The starting design is an antibody Fv modelled against NHP2-like protein 1. All structures and changes in binding described here come from computer prediction, with nothing measured in the lab.

Target: QTEADVNPKAYPLADAHLTKKLLDLVQQSCNYKQLRKGANEATKTLNRGISEFIVMAADAEPLEIILHLPLLCEDKNVPYVFVRSKRALGRACGVSRPVIACSVTIKEGSQLKQQIQSIQQSIERLLV

Starting design: VH: QVQLVQSGAEVKKPGASVKVSCKGSGYKFKGTRIHWVRQAPGQRLEWIGEIHPVEEIAYYNQKFKGRVTLTVDISASTAYMELSSLRSEDTAVYYCARQDKYGKLRVLGDVWGQGTLVTVSS VL: DVVMTQSPLSLPVTPGEPASISCRSSQSVLDSDGNNYLNWYLQKPGQSPQLLIYGASNRASGVPDRFSGSGSGTDFTLKISRVEAEDVGVYYCMQNLQKPATFGQGTKVEIK

Co-folded model of the target and the binder:
Amino acid sequence: QTEADVNPKAYPLADAHLTKKLLDLVQQSCNYKQLRKGANEATKTLNRGISEFIVMAADAEPLEIILHLPLLCEDKNVPYVFVRSKRALGRACGVSRPVIACSVTIKEGSQLKQQIQSIQQSIERLLV
Amino acid sequence: QVQLVQSGAEVKKPGASVKVSCKGSGYKFKGTRIHWVRQAPGQRLEWIGEIHPVEEIAYYNQKFKGRVTLTVDISASTAYMELSSLRSEDTAVYYCARQDKYGKLRVLGDVWGQGTLVTVSS
Amino acid sequence: DVVMTQSPLSLPVTPGEPASISCRSSQSVLDSDGNNYLNWYLQKPGQSPQLLIYGASNRASGVPDRFSGSGSGTDFTLKISRVEAEDVGVYYCMQNLQKPATFGQGTKVEIK
């Protein structure tokens, strides 16, 4: 899909370069047990204050089921971003089904700290 | 320069509706949230609600439930507040204000519109 | 709703003298992220509110250093070290940790 075919409410949308970095980090976060999968789980991590950033899928059907997440992320000062494909996000999360949202969580002493910080900066540049 | 410019003053009769516009310029409109706040003569500021332009999801102060609708037109960089079933108590200056992020803090009202006087009288 | 209570409600001042305004919230406005969601605004006569202090203690861009904010949780103070004639107006505290966002009653600062 091109950017023109994406629901405009899926904002901000990662480009191809950032999407690759995001999905790689999501996969590593899963391997290091720093990942919660699903919209409900993402909501829980935001309310508990344990989320580093949120990734959502722009092709969620209906998209409205996850649109509370951008607003909650802003209220909790958590970076958030959309990728195009729920199937690609699901594969990065290590499952054989689509995933429409996930949360990379805070872990003290994480080996992923620098990568997470780099991604958070990249996401925040999209929102400016 | 970052600006919020509101529509002009309105005089309405009880039972009518009013729609106030708020046009943003000088920043990425769809990247920030817009709040609406009113001030009746001699009274404190009162939060009406907020809307995120992209998601078009609004939250409302329950004191106005059923009477206020917040909308946006992203292509025009404009937010709207519509208040229906007007009463004399709704006479106030209505402000839009943007929410921006300063470091890790969300900050309501770093920029305000000039205000729109709505007068409700017979 | 979180109730914001300011004191005093009226504050006549002599130019060059300090001024202090208190704001108390009915619930803590300190979030788990360590930030206080407490702002101060000045509304000069005939004007829109303008941001002075955000996050309890941070001066907004362009705000003179004679303005300072302090406090945490439920008790907050705005101080003006040397009041100038341009500082007249109504000062409001506001919390936006919880919805609805709520404002104090206002403190009217006047030159006597």

Residues are numbered sequentially along each chain, not by an antibody convention. The Fv sits on the target helix carrying Leu71, Glu74 and Asp75, and on nearby loops. Heavy-chain His52, Ile57 and Tyr59 of CDR-H2 gather around target Leu71, while heavy-chain Val54 rests against target Lys9 and Tyr11. Heavy-chain Arg33 pairs with both acidic residues, light-chain Lys99 also pairs with target Asp75, and CDR-H3 reaches target Asn77.

## Candidate 1: heavy-chain K101V/R106L, light-chain Y37L

Three polar side chains become aliphatic. Heavy-chain Lys101 lies against target Asn77 and forms a salt bridge with Glu124, heavy-chain Arg106 touches target Asp75 and hydrogen-bonds to its backbone, and light-chain Tyr37 hydrogen-bonds to target Asn77.

The combination is predicted to diminish binding, so the starting design remains the reference, the best so far and the base for the next candidate. No reliable pose emerges. Stripping hydrogen-bonding groups from a polar patch is a plausible cause, but no single mutation can be blamed.

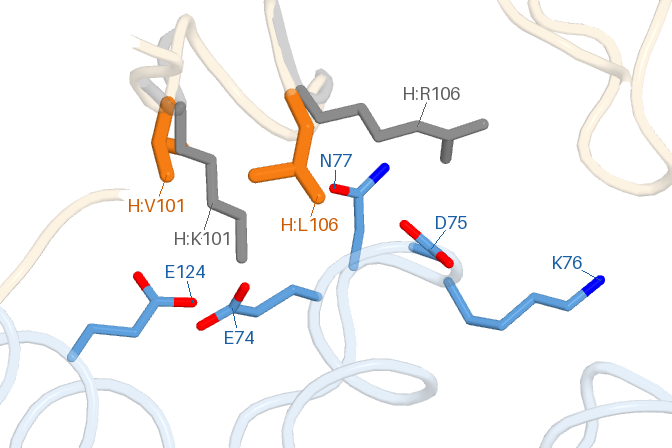
Heavy-chain K101V/R106L is overlaid on the earlier pose near target Asp75, Asn77 and Glu124, with old side chains gray, new ones orange and target residues blue. Throughout, dashed lines are the polar contacts of just the one model drawn; only those that persist from model to model count as bonds in the text.

## Candidate 2: heavy-chain K30P

Heavy-chain Lys30 in CDR-H1 leans on target Tyr11. Proline here is predicted to boost binding, and K30P enters the reference.

The proline keeps the Tyr11 contact. Elsewhere, heavy-chain Lys101 switches its salt bridge from target Glu124 to Glu74, heavy-chain Glu50 no longer sits near the like charge of target Asp75, and heavy-chain Arg33 loses a hydrogen bond to the target Leu71 backbone. A stiffer loop may seat the Fv with better-matched charges.

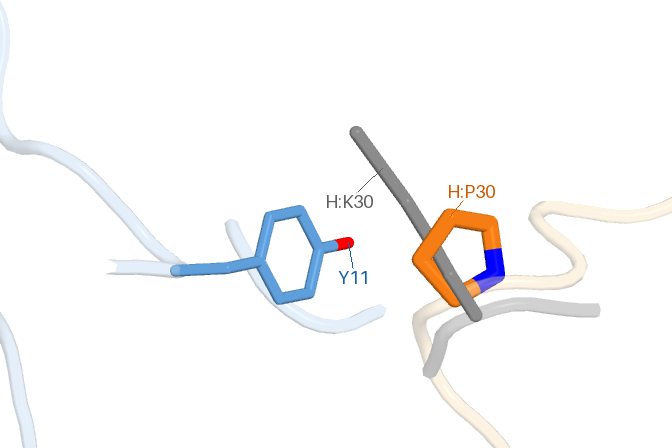
Heavy-chain K30P is shown beside target Tyr11.

## Candidate 3: light-chain D33K

This mutation reverses the charge of light-chain Asp33, a CDR-L1 residue that only grazes target Asn77. It is predicted to diminish binding sharply and is dropped.

The pose is too uncertain to assign new contacts. Repulsion from nearby target Lys76 is one possibility, though the faint original contact does not explain so large a loss.

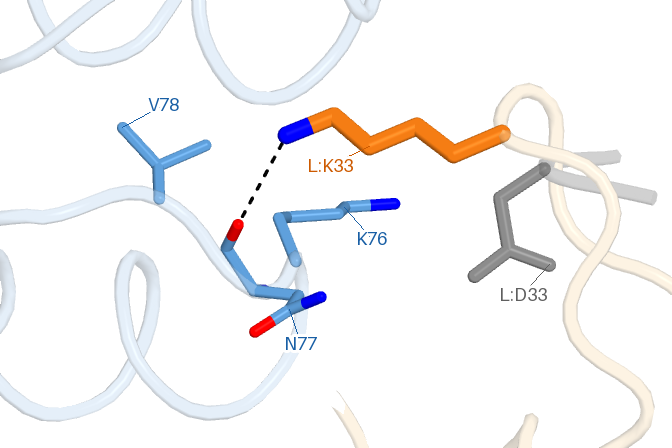
Light-chain D33K appears with target Lys76, Asn77 and Val78.

## Candidate 4: heavy-chain E55Y

Heavy-chain Glu55 in CDR-H2 lies against target Leu67 and Leu71, close to the like-charged Glu74. With tyrosine in its place, a large boost in binding is predicted, and the reference now carries K30P/E55Y.

The pose shifts. The tyrosine nestles among target Lys9, Pro70 and Leu71, and hydrogen-bonds to target Tyr80 and the Tyr11 backbone. Heavy-chain Arg33 regains its bond to the target Leu71 backbone, while heavy-chain Lys101 trades its salt bridge with target Glu74 for a backbone hydrogen bond. The gain probably comes from removing a repulsive charge and fitting a largely nonpolar pocket with a ring whose hydroxyl can reach polar partners.

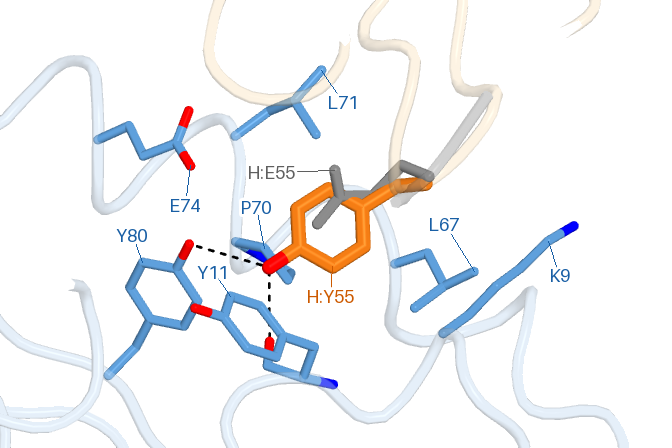
Heavy-chain E55Y is drawn among target Lys9, Tyr11, Pro70, Leu71, Glu74 and Tyr80.

## Candidate 5: heavy-chain Y55F/L108F, light-chain N96D

Heavy-chain Tyr55, bonded to target Tyr11 and Tyr80, gives up its hydroxyl. Heavy-chain Leu108 and light-chain Asn96 have no consistent target contact. Together the mutations are predicted to diminish binding, and the reference stands.

Heavy-chain Phe55 touches target Leu67, Pro70, Leu71 and Tyr80 but makes neither hydrogen bond, and the other new residues remain out of regular contact. The missing hydroxyl is the likeliest cause, although it is not tested alone.

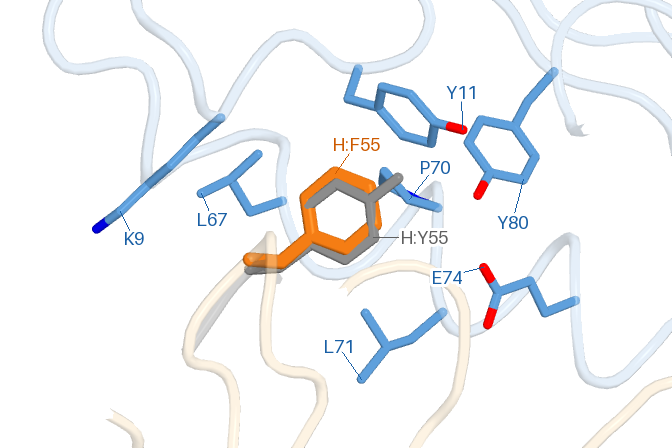
Heavy-chain Y55F is shown with target Tyr11, Leu67, Pro70, Leu71 and Tyr80.

## Candidate 6: heavy-chain T32F

Heavy-chain Thr32 has no lasting contact with the target. Replacing it with phenylalanine diminishes predicted binding, so threonine stays.

The ring finds no target partner either, and heavy-chain Lys101 loses its hydrogen bonds to target Asn77 and the Glu74 backbone. The aromatic bulk may disturb CDR-H3 indirectly.

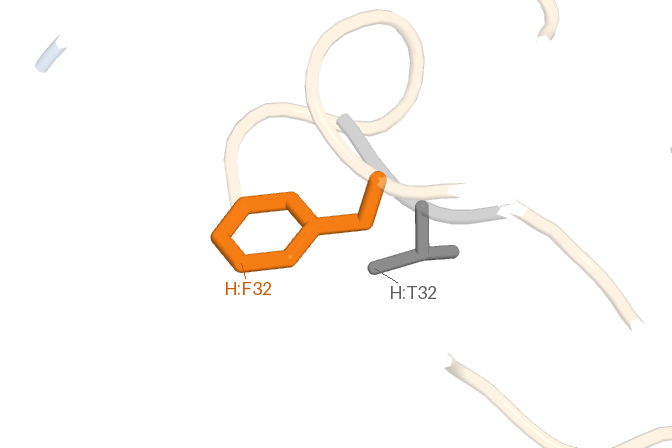
Heavy-chain T32F is shown with no target residue near enough to draw.

## Candidate 7: heavy-chain R106Y

Tyrosine replaces heavy-chain Arg106, which rests on target Asp75 and bonds to its backbone. Binding is predicted to diminish greatly, leaving the reference unchanged.

The tyrosine lies against target Glu74 instead, and its backbone bonds to target Asn77. Heavy-chain Lys101 abandons its hydrogen bonds with target Glu74 and Asn77 and returns to Glu124. A neutral ring seems a poor substitute for a flexible positive side chain at this acidic helix end.

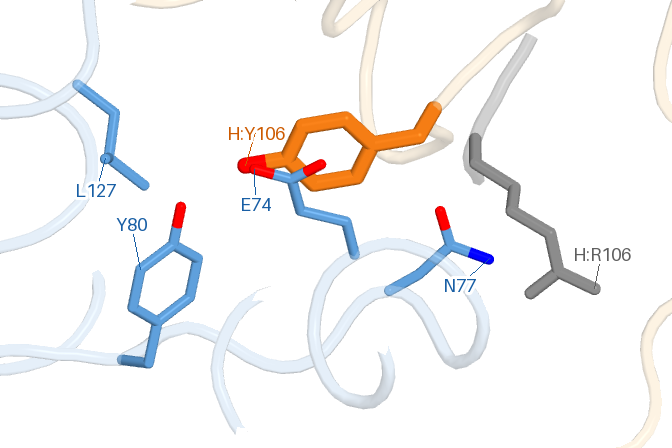
Heavy-chain R106Y appears near target Glu74, Asn77, Tyr80 and Leu127, with the old binder overlaid on the new pose.

## Candidate 8: heavy-chain P30K/Y55K/L105I

In the current reference, heavy-chain Pro30 and Leu105 make no stable target contact, while heavy-chain Tyr55 occupies the pocket by target Lys9, Pro70 and Leu71. The triple mutation is predicted to diminish binding steeply and is not kept.

Heavy-chain Lys55 still touches target Pro70 and Leu71 and bonds to the Tyr11 backbone, but the Lys9 and Tyr80 contacts are gone. Neither of the other new residues engages the target. Loss of the tyrosine is the natural suspect, though the effects are not separated here.

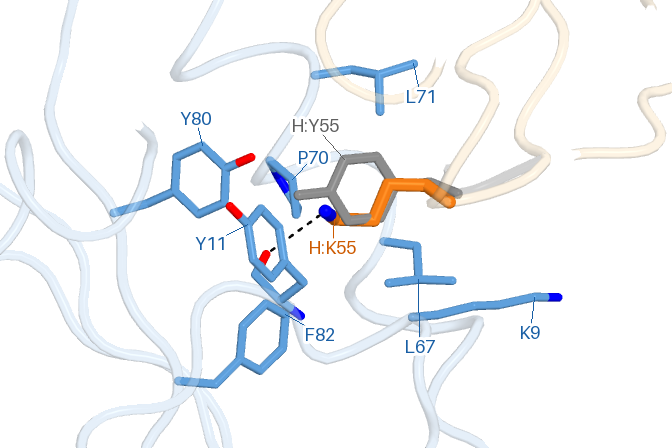
Heavy-chain Y55K is drawn with target Lys9, Tyr11, Pro70, Leu71, Tyr80 and Phe82.

## Candidate 9: heavy-chain F29K/T32K/Y102K

Lysines replace heavy-chain Phe29, Thr32 and Tyr102, none of which consistently touches the target. This candidate is predicted to boost binding, and all three mutations join the reference.

Heavy-chain Lys29 hydrogen-bonds to the backbone of target Pro8 and lies along target Tyr11, which heavy-chain Pro30 now touches again. The other two lysines make no regular target contact. Lysine may suit position 29 because its hydrocarbon stem can rest on a ring while its amine reaches a carbonyl.

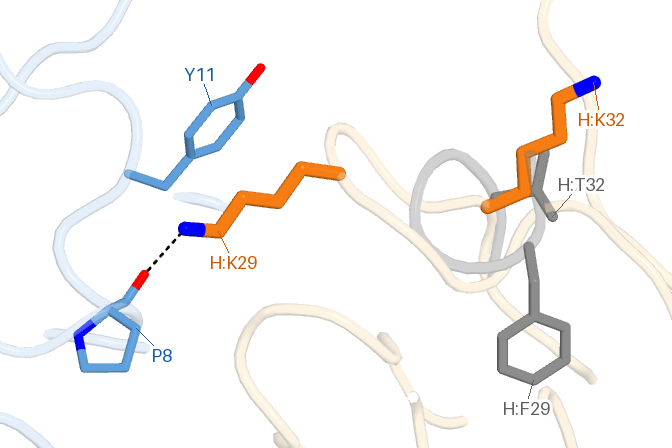
Heavy-chain F29K/T32K is shown with target Pro8 and Tyr11, the old binder overlaid on the new pose.

## Candidate 10: heavy-chain K29F

Heavy-chain Lys29, in contact with target Pro8 and Tyr11, reverts to phenylalanine while the other new lysines stay. The prediction is diminished binding, and the reference holds.

The phenylalanine makes neither contact, and heavy-chain Pro30 also leaves target Tyr11. This isolates a contribution from heavy-chain Lys29, without showing whether its two companions help.

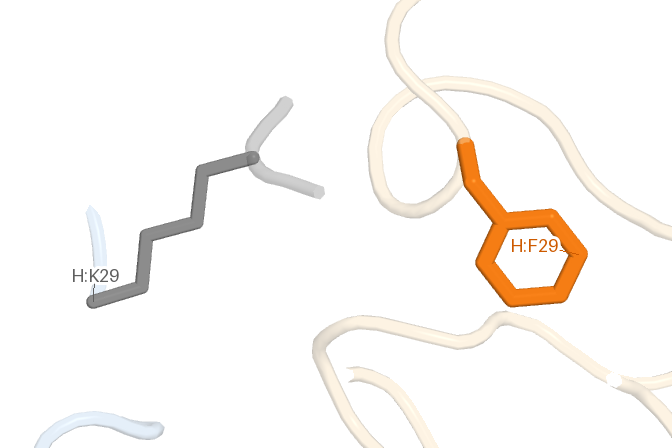
Heavy-chain K29F appears with the old binder overlaid on the new pose and no target residue close enough to draw.

## Candidate 11: heavy-chain K29P

The same heavy-chain Lys29, partner of target Pro8 and Tyr11, becomes proline. This too is predicted to diminish binding, so lysine is retained.

Proline has no steady hold on the target, and a new salt bridge between heavy-chain Glu56 and target Lys9 does not compensate. Both replacements suggest that this position benefits from a long hydrogen-bond donor.

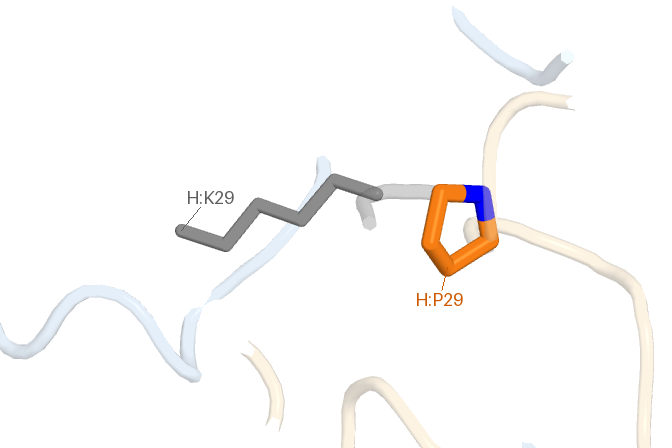
Heavy-chain K29P is shown with the old binder superimposed on the new pose and no target residue within drawing range.

## Candidate 12: heavy-chain Y55K

Heavy-chain Tyr55 touches target Lys9, Pro70, Leu71 and Tyr80, and bonds to Tyr80 and the Tyr11 backbone. On its own, the change to lysine is predicted to diminish binding severely, and it is discarded.

Lysine again keeps the target Tyr11, Pro70 and Leu71 contacts but misses Lys9 and Tyr80. Heavy-chain Lys29 also loses its bond to target Pro8, and heavy-chain Val54 leaves target Tyr11. A backbone hydrogen bond is apparently not enough without the ring and the link to target Tyr80.

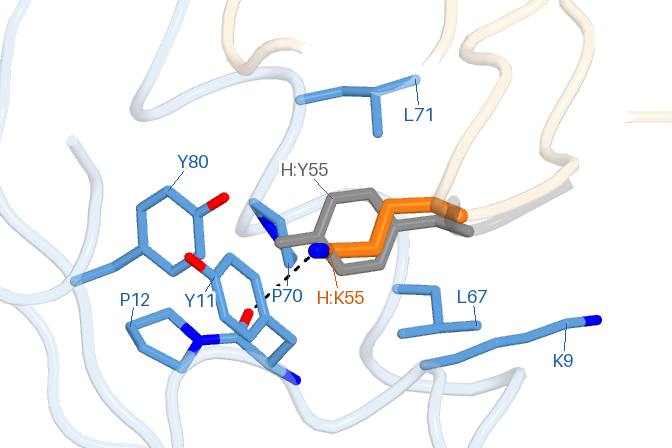
Heavy-chain Y55K appears among target Lys9, Tyr11, Pro12, Pro70, Leu71 and Tyr80.

## Candidate 13: heavy-chain R33Y

Heavy-chain Arg33 forms salt bridges with target Glu74 and Asp75, lies on Leu71 and bonds to its backbone. Tyrosine here greatly diminishes predicted binding, so the reference keeps arginine.

The ring merely brushes target Leu71 and Glu74, and heavy-chain Lys29 lets go of target Pro8 and Tyr11. Losing the charge that pairs with both acids probably accounts for much of the drop.

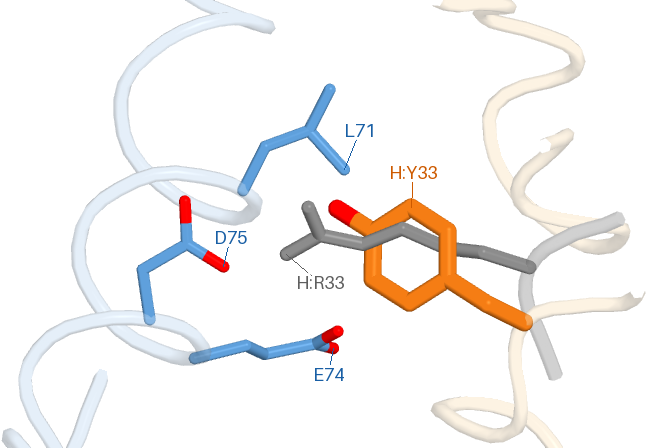
Heavy-chain R33Y is drawn beside target Leu71, Glu74 and Asp75.

## Candidate 14: heavy-chain Y55E

Heavy-chain Tyr55, seated in its pocket and bonded to target Tyr11 and Tyr80, returns to the original glutamate. Predicted binding is much diminished, and the reversion is not adopted.

No dependable pose is found. The lysines added since candidate 4 do not make up for the tyrosine, presumably because a carboxylate fits poorly among the target's leucines and next to its Glu74.

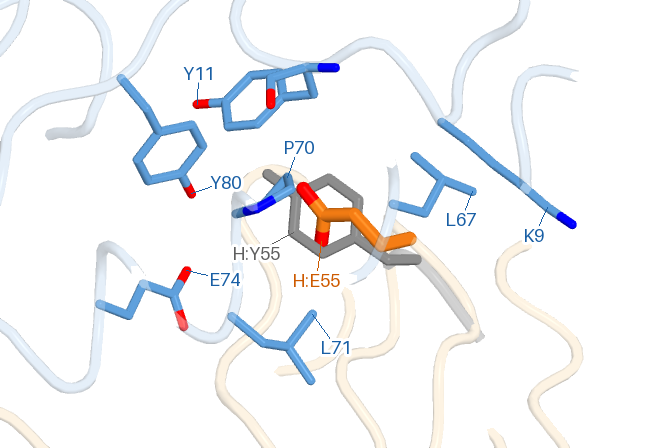
Heavy-chain Y55E is shown with target Tyr11, Leu67, Leu71, Glu74 and Tyr80.

## Candidate 15: heavy-chain I57E

Heavy-chain Ile57 covers target Leu67 and Leu71. Glutamate at this position is predicted to diminish binding heavily, and isoleucine stays.

The glutamate touches only target Leu71. Heavy-chain Arg33 loses its contacts with that leucine, and heavy-chain Lys29 its bond to target Pro8. Placing a charge against this nonpolar patch is likely costly.

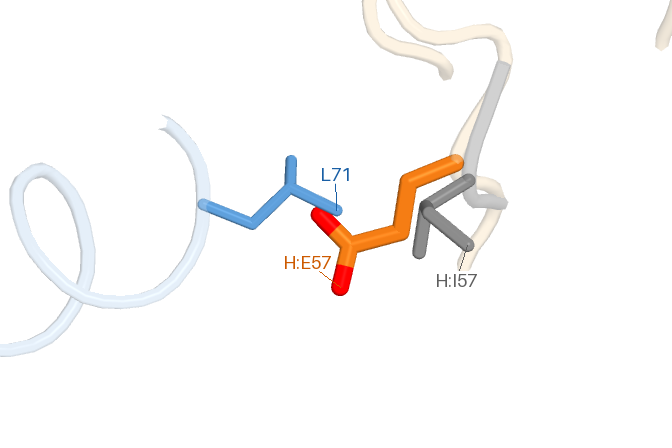
Heavy-chain I57E appears next to target Leu71, with the old binder overlaid on the new pose.

## The resulting design and what the target favors

Candidate 9 is the best overall. It carries heavy-chain F29K/K30P/T32K/E55Y/Y102K with an unchanged light chain, has a confidently modelled interface, and is predicted to bind far better than the starting design.

Final design: VH: QVQLVQSGAEVKKPGASVKVSCKGSGYKKPGKRIHWVRQAPGQRLEWIGEIHPVYEIAYYNQKFKGRVTLTVDISASTAYMELSSLRSEDTAVYYCARQDKKGKLRVLGDVWGQGTLVTVSS VL: DVVMTQSPLSLPVTPGEPASISCRSSQSVLDSDGNNYLNWYLQKPGQSPQLLIYGASNRASGVPDRFSGSGSGTDFTLKISRVEAEDVGVYYCMQNLQKPATFGQGTKVEIK

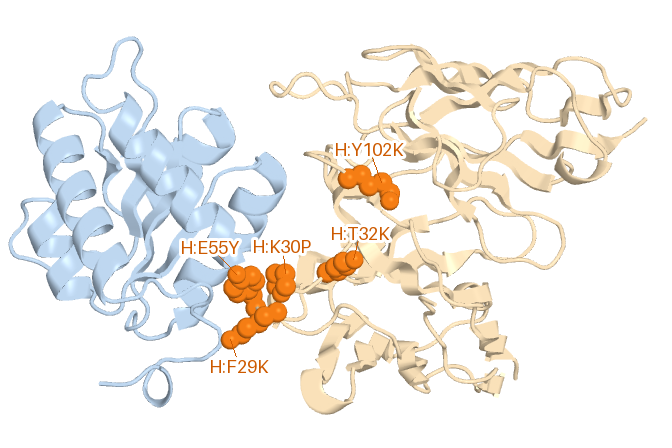
The whole final complex is shown with the target pale blue, the binder pale orange and the side chains that differ from the start as orange spheres.

The predictions favor tyrosine at heavy-chain 55, where it fits against target Pro70 and Leu71 and bonds to Tyr80 and the Tyr11 backbone. Beside it, they favor a nonpolar residue such as heavy-chain Ile57 over target Leu67 and Leu71. Target Glu74 and Asp75 are best met by positive side chains, notably heavy-chain Arg33 and Arg106. At the target's Pro8 to Tyr11 loop, heavy-chain Lys29 and Pro30 bring further predicted gains. Heavy-chain Lys32 and Lys102 have no demonstrated benefit of their own.

The same predictions argue against glutamate or lysine at heavy-chain 55, an acid at heavy-chain 57, tyrosine in place of either arginine, phenylalanine at heavy-chain 32 and lysine at light-chain 33. More tentatively, since the mutations come in groups, they favor keeping the heavy-chain Tyr55 hydroxyl and the polar side chains facing target Asn77.